Nanobody design against an Asp23/Gls24 family protein

The target is an Asp23/Gls24 family envelope stress response protein from Actinomycetes, possibly a single domain of it. Its site spans exposed strands, a neighboring helix and nearby loops.

Target sequence: MSSDEAPDQAEAVATAVLAVPGVHSLHAGLLGEAATYLPGRRVNGVRLGADDCEVHVVLAWDVPVLETADRVRVAVEPLVAGPVHVTVEDLAPQADQP

Starting nanobody, 125 residues: EVQLVESGGGLVQPGGSLRLSCAASGFTISSSIMAWFRQAPGKEREGVSGIRVSDGRTYYADSVKGRFTISSDNAKNTVYLQMNSLRPEDTAVYYCARFVSRRYSPGSTDDGYYWGKGTLVTVSS

Co-folded model of the target and the binder:
Amino acid sequence: MSSDEAPDQAEAVATAVLAVPGVHSLHAGLLGEAATYLPGRRVNGVRLGADDCEVHVVLAWDVPVLETADRVRVAVEPLVAGPVHVTVEDLAPQADQP
Amino acid sequence: EVQLVESGGGLVQPGGSLRLSCAASGFTISSSIMAWFRQAPGKEREGVSGIRVSDGRTYYADSVKGRFTISSDNAKNTVYLQMNSLRPEDTAVYYCARFVSRRYSPGSTDDGYYWGKGTLVTVSS
Repeated sequence: MSSDEAPDQAEAVATAVLAVPGVHSLHAGLLGEAATYLPGRRVNGVRLGADDCEVHVVLAWDVPVLETADRVRVAVEPLVAGPVHVTVEDLAPQADQP
Repeated sequence: EVQLVESGGGLVQPGGSLRLSCAASGFTISSSIMAWFRQAPGKEREGVSGIRVSDGRTYYADSVKGRFTISSDNAKNTVYLQMNSLRPEDTAVYYCARFVSRRYSPGSTDDGYYWGKGTLVTVSS
């Protein structure tokens, strides 16, 4: 049984994460394990558990990592039940790097 | 156990050059993202340059592009910052840093880096 609420919630989380300054992208994990799985599709970088939410991101290389991760957590908290865990998987260059 | 020791700072005239070194111990830099940050008096710490040592990809702040070059020597477990065409605004304490992939939960206080103690660069006419 698929849940239409899970797709809306996972996509809302992804949108909120990508809106945080300093976030470059969502990260699906090495094997795609950091995702919300839906019939026929998935939302990468967001894993909605029964009691928590996991978000996996790539940040701009020069941002304060802890502060940016905290802003991601705060942005996602109103969208989910339970604690939000943010994994910073990697760093990326700014858009105007060579 | 993880230690980063910066060296090579000093007093230099505008237009001059310095080479900073960051000797790492307690880990092998070959699989790490290493970076240089700097902090001038009364300012926030800012990123200067970074290197993903495994593939050689480099990152530079716009203010230093074309003047600074980051590099590594895996055999010496050391990262370098070559600073050319130095300006008074480059005056700062320069810190070597190692990025660590990490999970942040509510209440986390780890800033995601291991930091060296810094080396002072003064650019003065």

Numbering is sequential along each chain, not by an antibody scheme. All structures and effects on binding are computed estimates, and none has been checked by experiment. Each step mutates the parent, the best nanobody so far, and is compared with it. Mutations are carried forward only where a new parent is named.

1. S101L/S108Y is predicted to be damaging. In CDR3, Ser101 hydrogen-bonds to the backbone of target Val88, whereas leucine can only rest against Val65 and Val88. Tyr108 makes no lasting contact, and binder Tyr104 leaves those valines for target Asp70, so leucine may be crowding it.

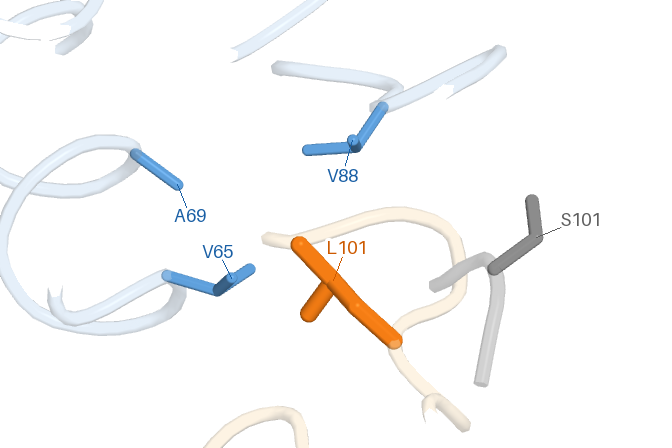
S101L near target Val65, Ala69 and Val88, with the old binder overlaid on the new pose (old side chain gray, new orange, target residues blue). Here and below, any dashes link polar atoms that lie close in one sampled model; the discussion ignores those that don't recur across predictions.

2. Y59W/R102T is predicted to be tolerated, with no clear gain. Tryptophan in CDR2 covers target Trp61 and Pro93 as tyrosine does. CDR3 residue 102 bonds to target Val88 backbone to backbone, which threonine preserves. Binder Tyr104 shifts as in step 1, so that shift alone need not be costly.

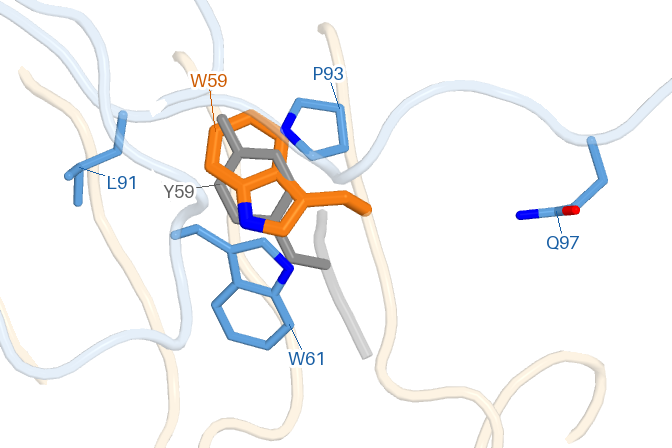
Y59W beside target Trp61, Leu91, Pro93 and Gln97.

3. For F99Y/Y113L, the prediction is severely damaging, and no reliable binding pose emerges. In the parent's CDR3, Phe99 lies along target Val88 to Leu91, while Tyr113 contacts Val65 and hydrogen-bonds to the Trp61 backbone. Either the added hydroxyl at 99 or the lost ring and hydroxyl at 113 could be responsible.

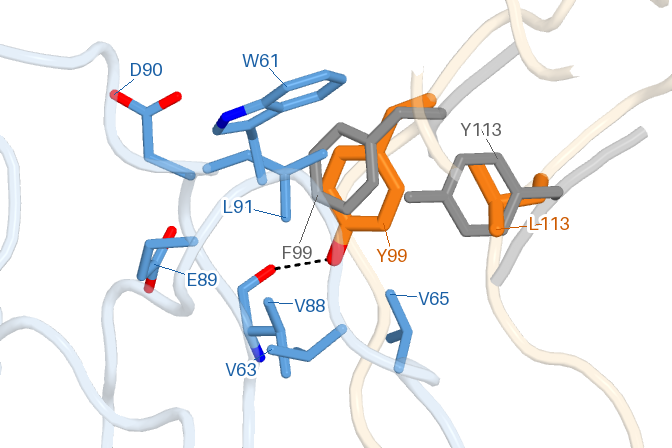
F99Y/Y113L with target Trp61, Val65 and Val88 to Leu91.

4. R102P/Y113R is predicted to be damaging. Proline still touches target Val88 but has no amide hydrogen to donate, and the backbone bond disappears. Arg113 reaches the backbones of target Trp61 and Val63 while giving up Val65. Both losses are plausible causes.

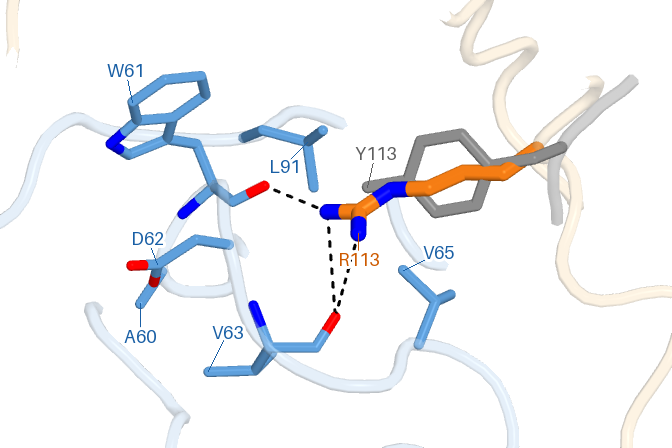
Y113R near target Trp61, Val63 and Val65.

5. R52S/D110R is predicted to be advantageous and becomes the parent. Shortening Arg52 in CDR2 removes its salt bridge to target Asp90 and its hydrogen bond to the Leu91 backbone, but binder Arg57 takes over both. CDR3 residue 110 only grazes target Leu66, though reversing its charge may suit this acidic protein.

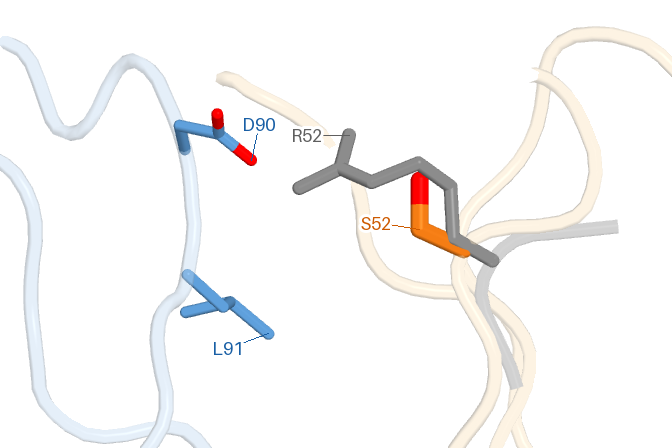
R52S beside target Asp90 and Leu91.

6. The CDR3 pair P106A/R110K is predicted to be advantageous, making it the new parent. Alanine keeps proline's contact with target Arg73 and drops the one with Pro83. Lys110 stays positive and peripheral. The contacts do not explain the gain.

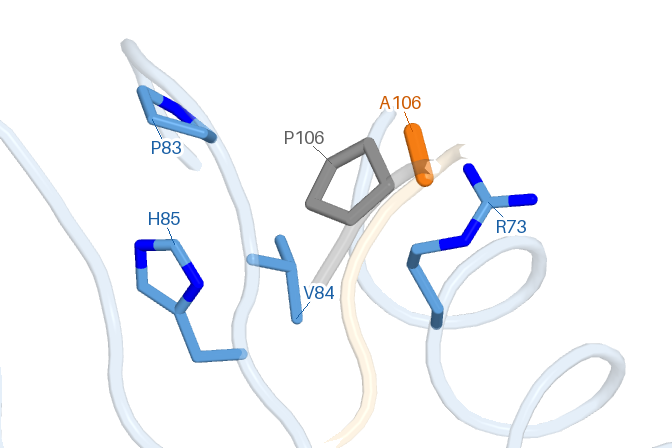
P106A near target Arg73, Pro83, Val84 and His85.

7. R57K/S101Y is predicted to be strongly damaging. Lysine retains the charge but not the salt bridge to target Asp90, perhaps for want of arginine's reach and forked tip. Tyr101 lies on target Thr87 and Glu89, forfeiting serine's hydrogen bond to Val88.

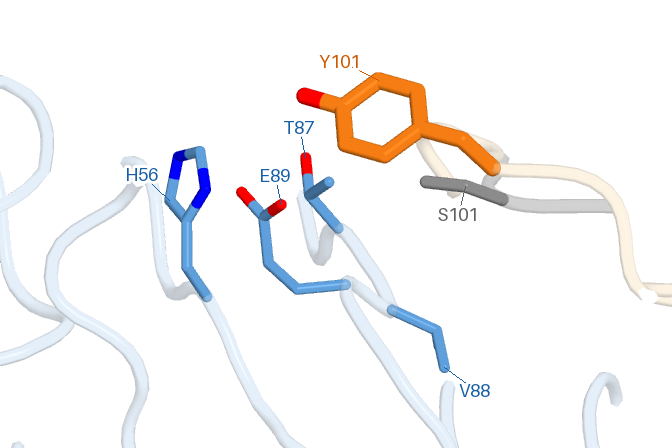
S101Y with target His56, Thr87, Val88 and Glu89.

8. S101R/A106Y leaves predicted binding about the same and counts as tolerated. Arg101 also gives up the bond to target Val88, but forms a salt bridge with Glu89 that may compensate. Tyr106 rests on target Arg73 as alanine does.

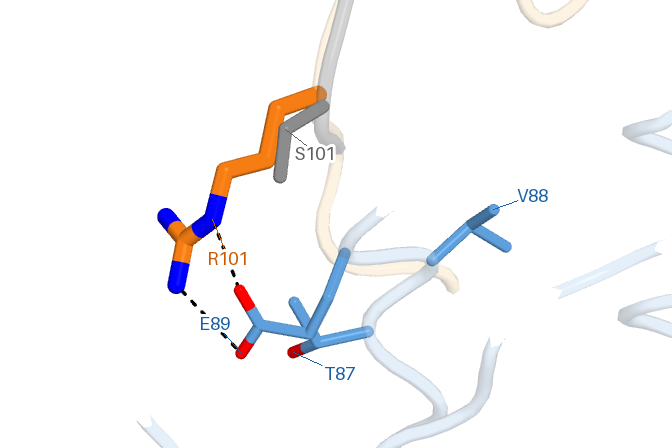
S101R beside target Thr87, Val88 and Glu89.

9. Y59L/F99R is predicted to be severely damaging, and the complex cannot be modeled with confidence. Leucine removes the ring covering target Trp61, Ala92 and Pro93. Arginine brings charge where Phe99 meets target Val88 and Leu91, probably a poor exchange despite the acidic residues between them.

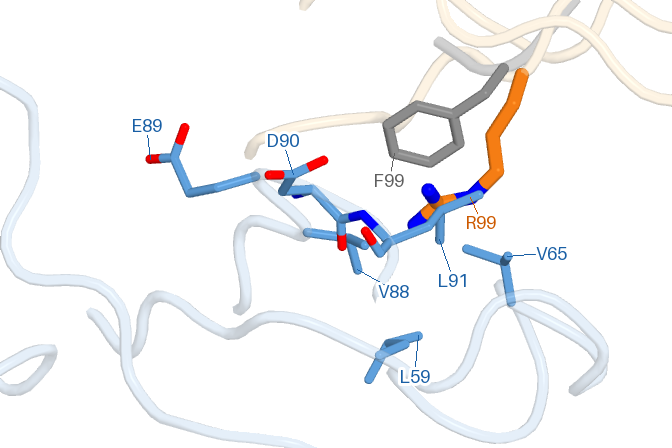
F99R overlaid on the earlier design's pose, near target Val65 and Val88 to Leu91.

10. With R103L/D111S in CDR3, the predicted effect is again severely damaging, with no dependable pose. The parent's Arg103 lies against target His85 and forms a salt bridge to Glu54, which leucine cannot do. Asp111 merely brushes target Val65 and Leu66, though it could help shape the loop.

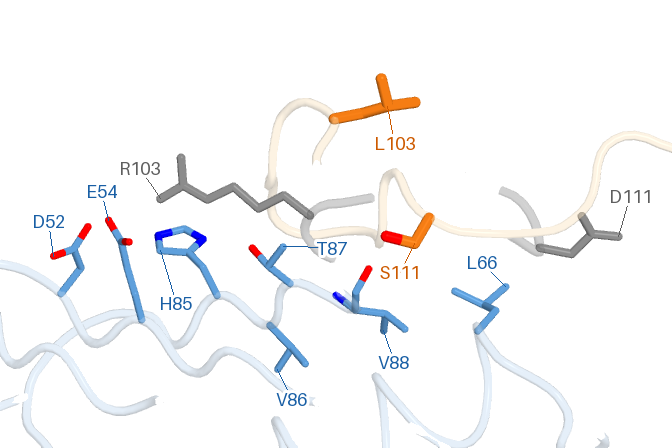
R103L/D111S overlaid on the earlier design's pose, near target Glu54, Leu66 and His85.

11. G50L/Y59F is predicted to be tolerated, with little net change. Phenylalanine keeps the contacts with target Trp61, Ala92 and Pro93, suggesting that the hydroxyl is dispensable. Leu50 in CDR2 adds contact with Trp61, but binder Ile33 loses target Leu91 and binder Tyr113 loses its bond to Trp61.

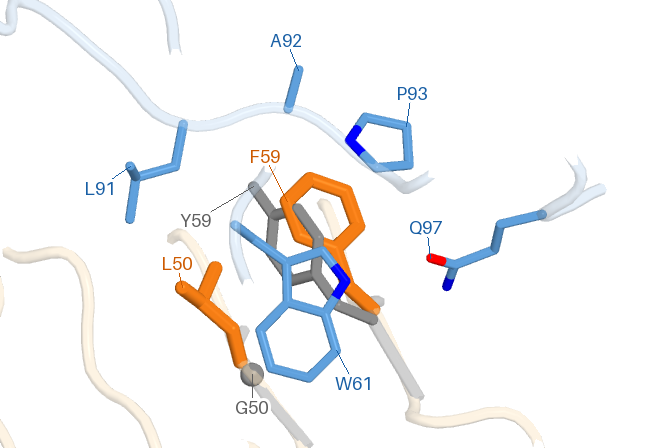
G50L/Y59F near target Trp61, Leu91, Ala92 and Pro93.

12. A106F/S108D is predicted to be damaging, for reasons the contacts do not reveal. Phe106 still meets target Arg73, and residue 108 still skims Leu66. Since tyrosine at 106 is accepted in step 8, the added negative charge is a likelier cause than ring size.

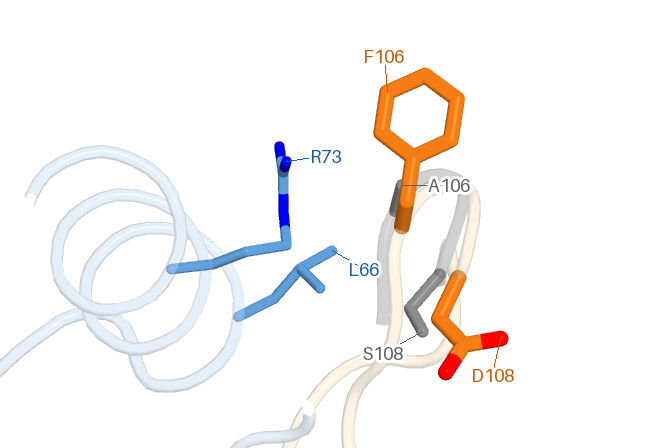
A106F/S108D with target Leu66 and Arg73.

13. The prediction for F99I/S105I is severely damaging, and no credible pose is found. Branched isoleucine replaces the flat ring on target Val88 to Leu91. At CDR3 position 105 it also removes the hydroxyl that bonds to target His85. Their effects cannot be separated.

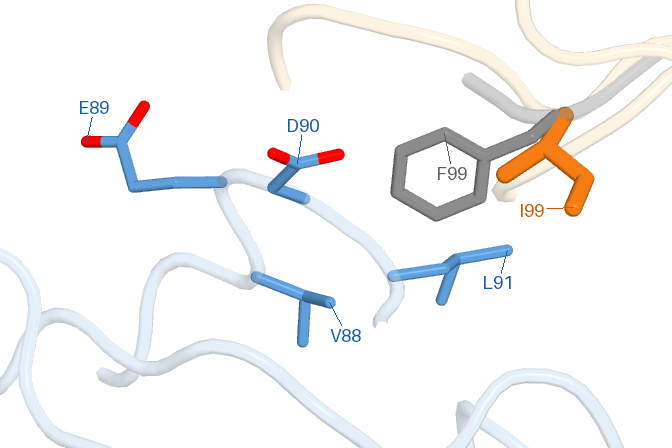
F99I overlaid on the earlier design's pose, beside target Val88 to Leu91.

14. S101N/R103N is predicted to be strongly damaging. Both asparagines find hydrogen bonds, Asn101 to target Glu89 and Asn103 to Thr87. These apparently cannot make up for the lost Val88 backbone bond, Glu54 salt bridge and His85 packing.

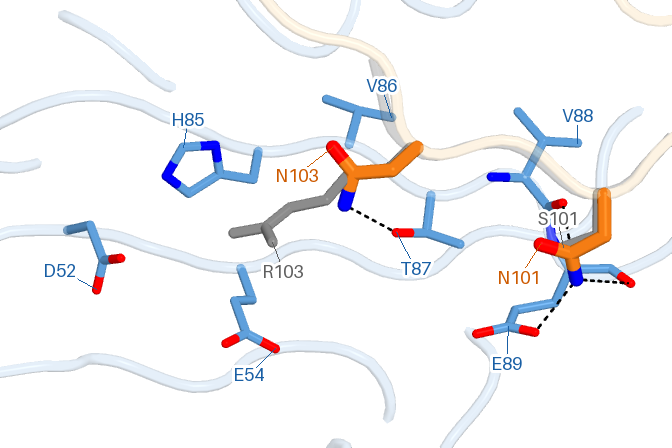
S101N/R103N near target Glu54 and His85 to Glu89.

15. S105P/G112E is also predicted to be strongly damaging. Proline loses serine's hydrogen bond to target His85, and binder Ala106 leaves Arg73 to bond with His85 through its own backbone. Glu112 adds negative charge to CDR3 without a steady partner, where glycine just reaches target Val65.

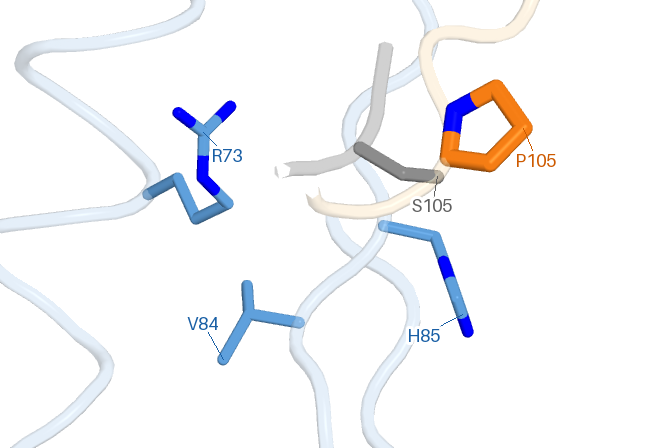
S105P beside target Arg73, Val84 and His85.

16. For S105P/T109F, a strongly damaging effect is predicted. Phe109 in CDR3 gains packing against target Leu66 and Asp70, yet Pro105 and Ala106 rearrange much as in step 15. The recurrence points toward proline, although neither step tests it alone.

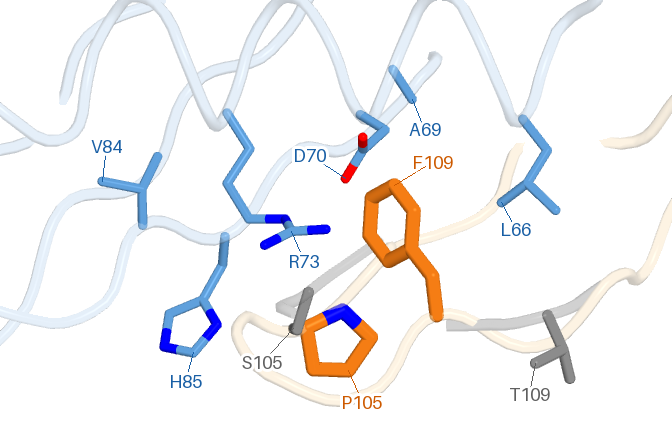
S105P/T109F with target Leu66, Asp70, Arg73 and His85.

17. F99Y/S101Y is predicted to be damaging. Tyr99 keeps target Val88 and Leu91 but trades Glu89 and Asp90 for Val65. Tyr101 touches Glu89 and lacks the Val88 bond. These milder losses suggest that R57K contributes in step 7, and Y113L in step 3.

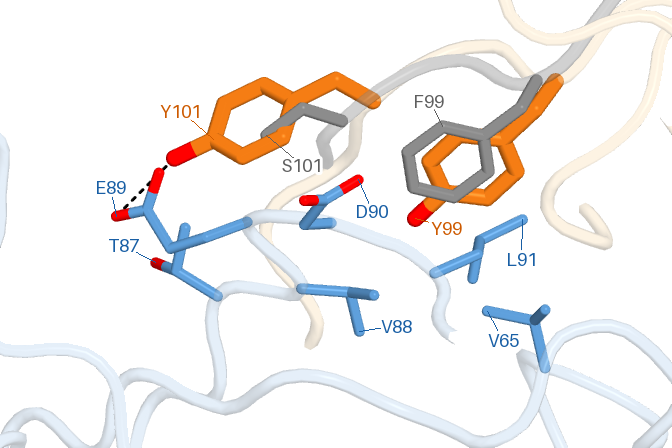
F99Y/S101Y near target Val65 and Thr87 to Leu91.

18. T109G/K110D is predicted to be strongly damaging. Both positions graze target Leu66 before and after, and binder Arg103 even gains a hydrogen bond to His85, so contacts offer no explanation. Glycine may loosen CDR3, and aspartate may be repelled by the acidic target.

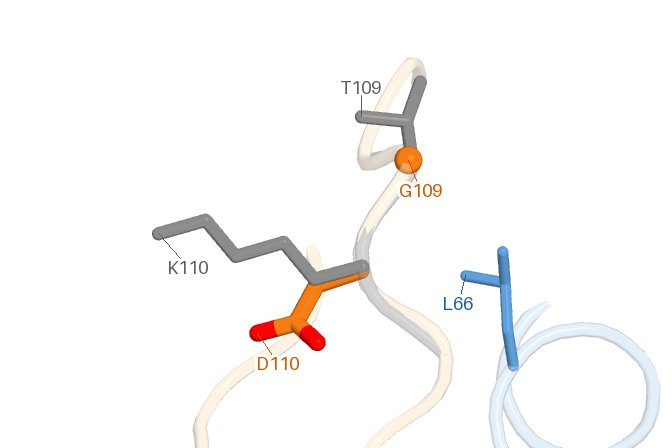
T109G/K110D beside target Leu66.

19. F99L/A106P is predicted to be severely damaging, leaving no trustworthy pose. Leucine lacks the broad face that Phe99 presents to target Val88 through Leu91. Proline already sits against target Arg73 in earlier parents with intact interfaces, so leucine is the likelier cause.

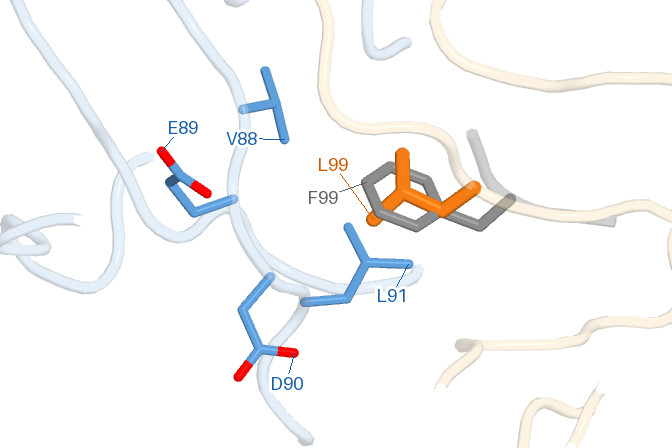
F99L near target Val88, Glu89, Asp90 and Leu91.

The best design comes from step 6 and carries R52S/P106A/D110K relative to the start. Its interface is confidently modeled, and it is predicted to bind far better than the starting nanobody.

Final sequence: EVQLVESGGGLVQPGGSLRLSCAASGFTISSSIMAWFRQAPGKEREGVSGISVSDGRTYYADSVKGRFTISSDNAKNTVYLQMNSLRPEDTAVYYCARFVSRRYSAGSTKDGYYWGKGTLVTVSS

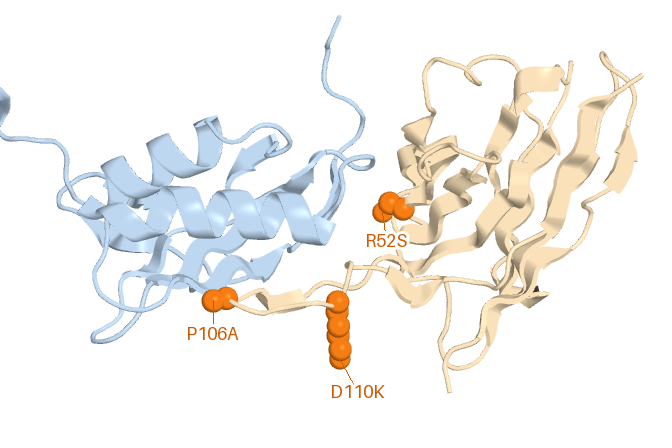
The final complex, with the target pale blue, the binder pale orange and side chains that differ from the start as orange spheres.

The predictions favor a CDR3 that runs along the target's exposed strand, with the backbones of binder residues 102 and 104 bonded to target Val88 and Val86. Phe99 is the preferred cover for target Val88 to Leu91, with CDR1 Ile33 also on Leu91. Tyr104 lies on the target's helix at Val65, Leu66 and Ala69, and Tyr113 links Val65 to Trp61. At binder position 59, phenylalanine, tyrosine and tryptophan all suit target Trp61 and Pro93.

Around this core, the models favor Arg57 facing target Asp90, Arg103 facing Glu54 and Ser105 bonded to His85. Binder position 101 suits serine for the Val88 backbone, or possibly arginine for Glu89, while alanine suffices at 106 and lysine fits at 110. They disfavor nonaromatic residues at 99, proline at 102 or 105, and added acidic residues at 108, 110 or 112. Because every step pairs mutations, these individual preferences remain inferences.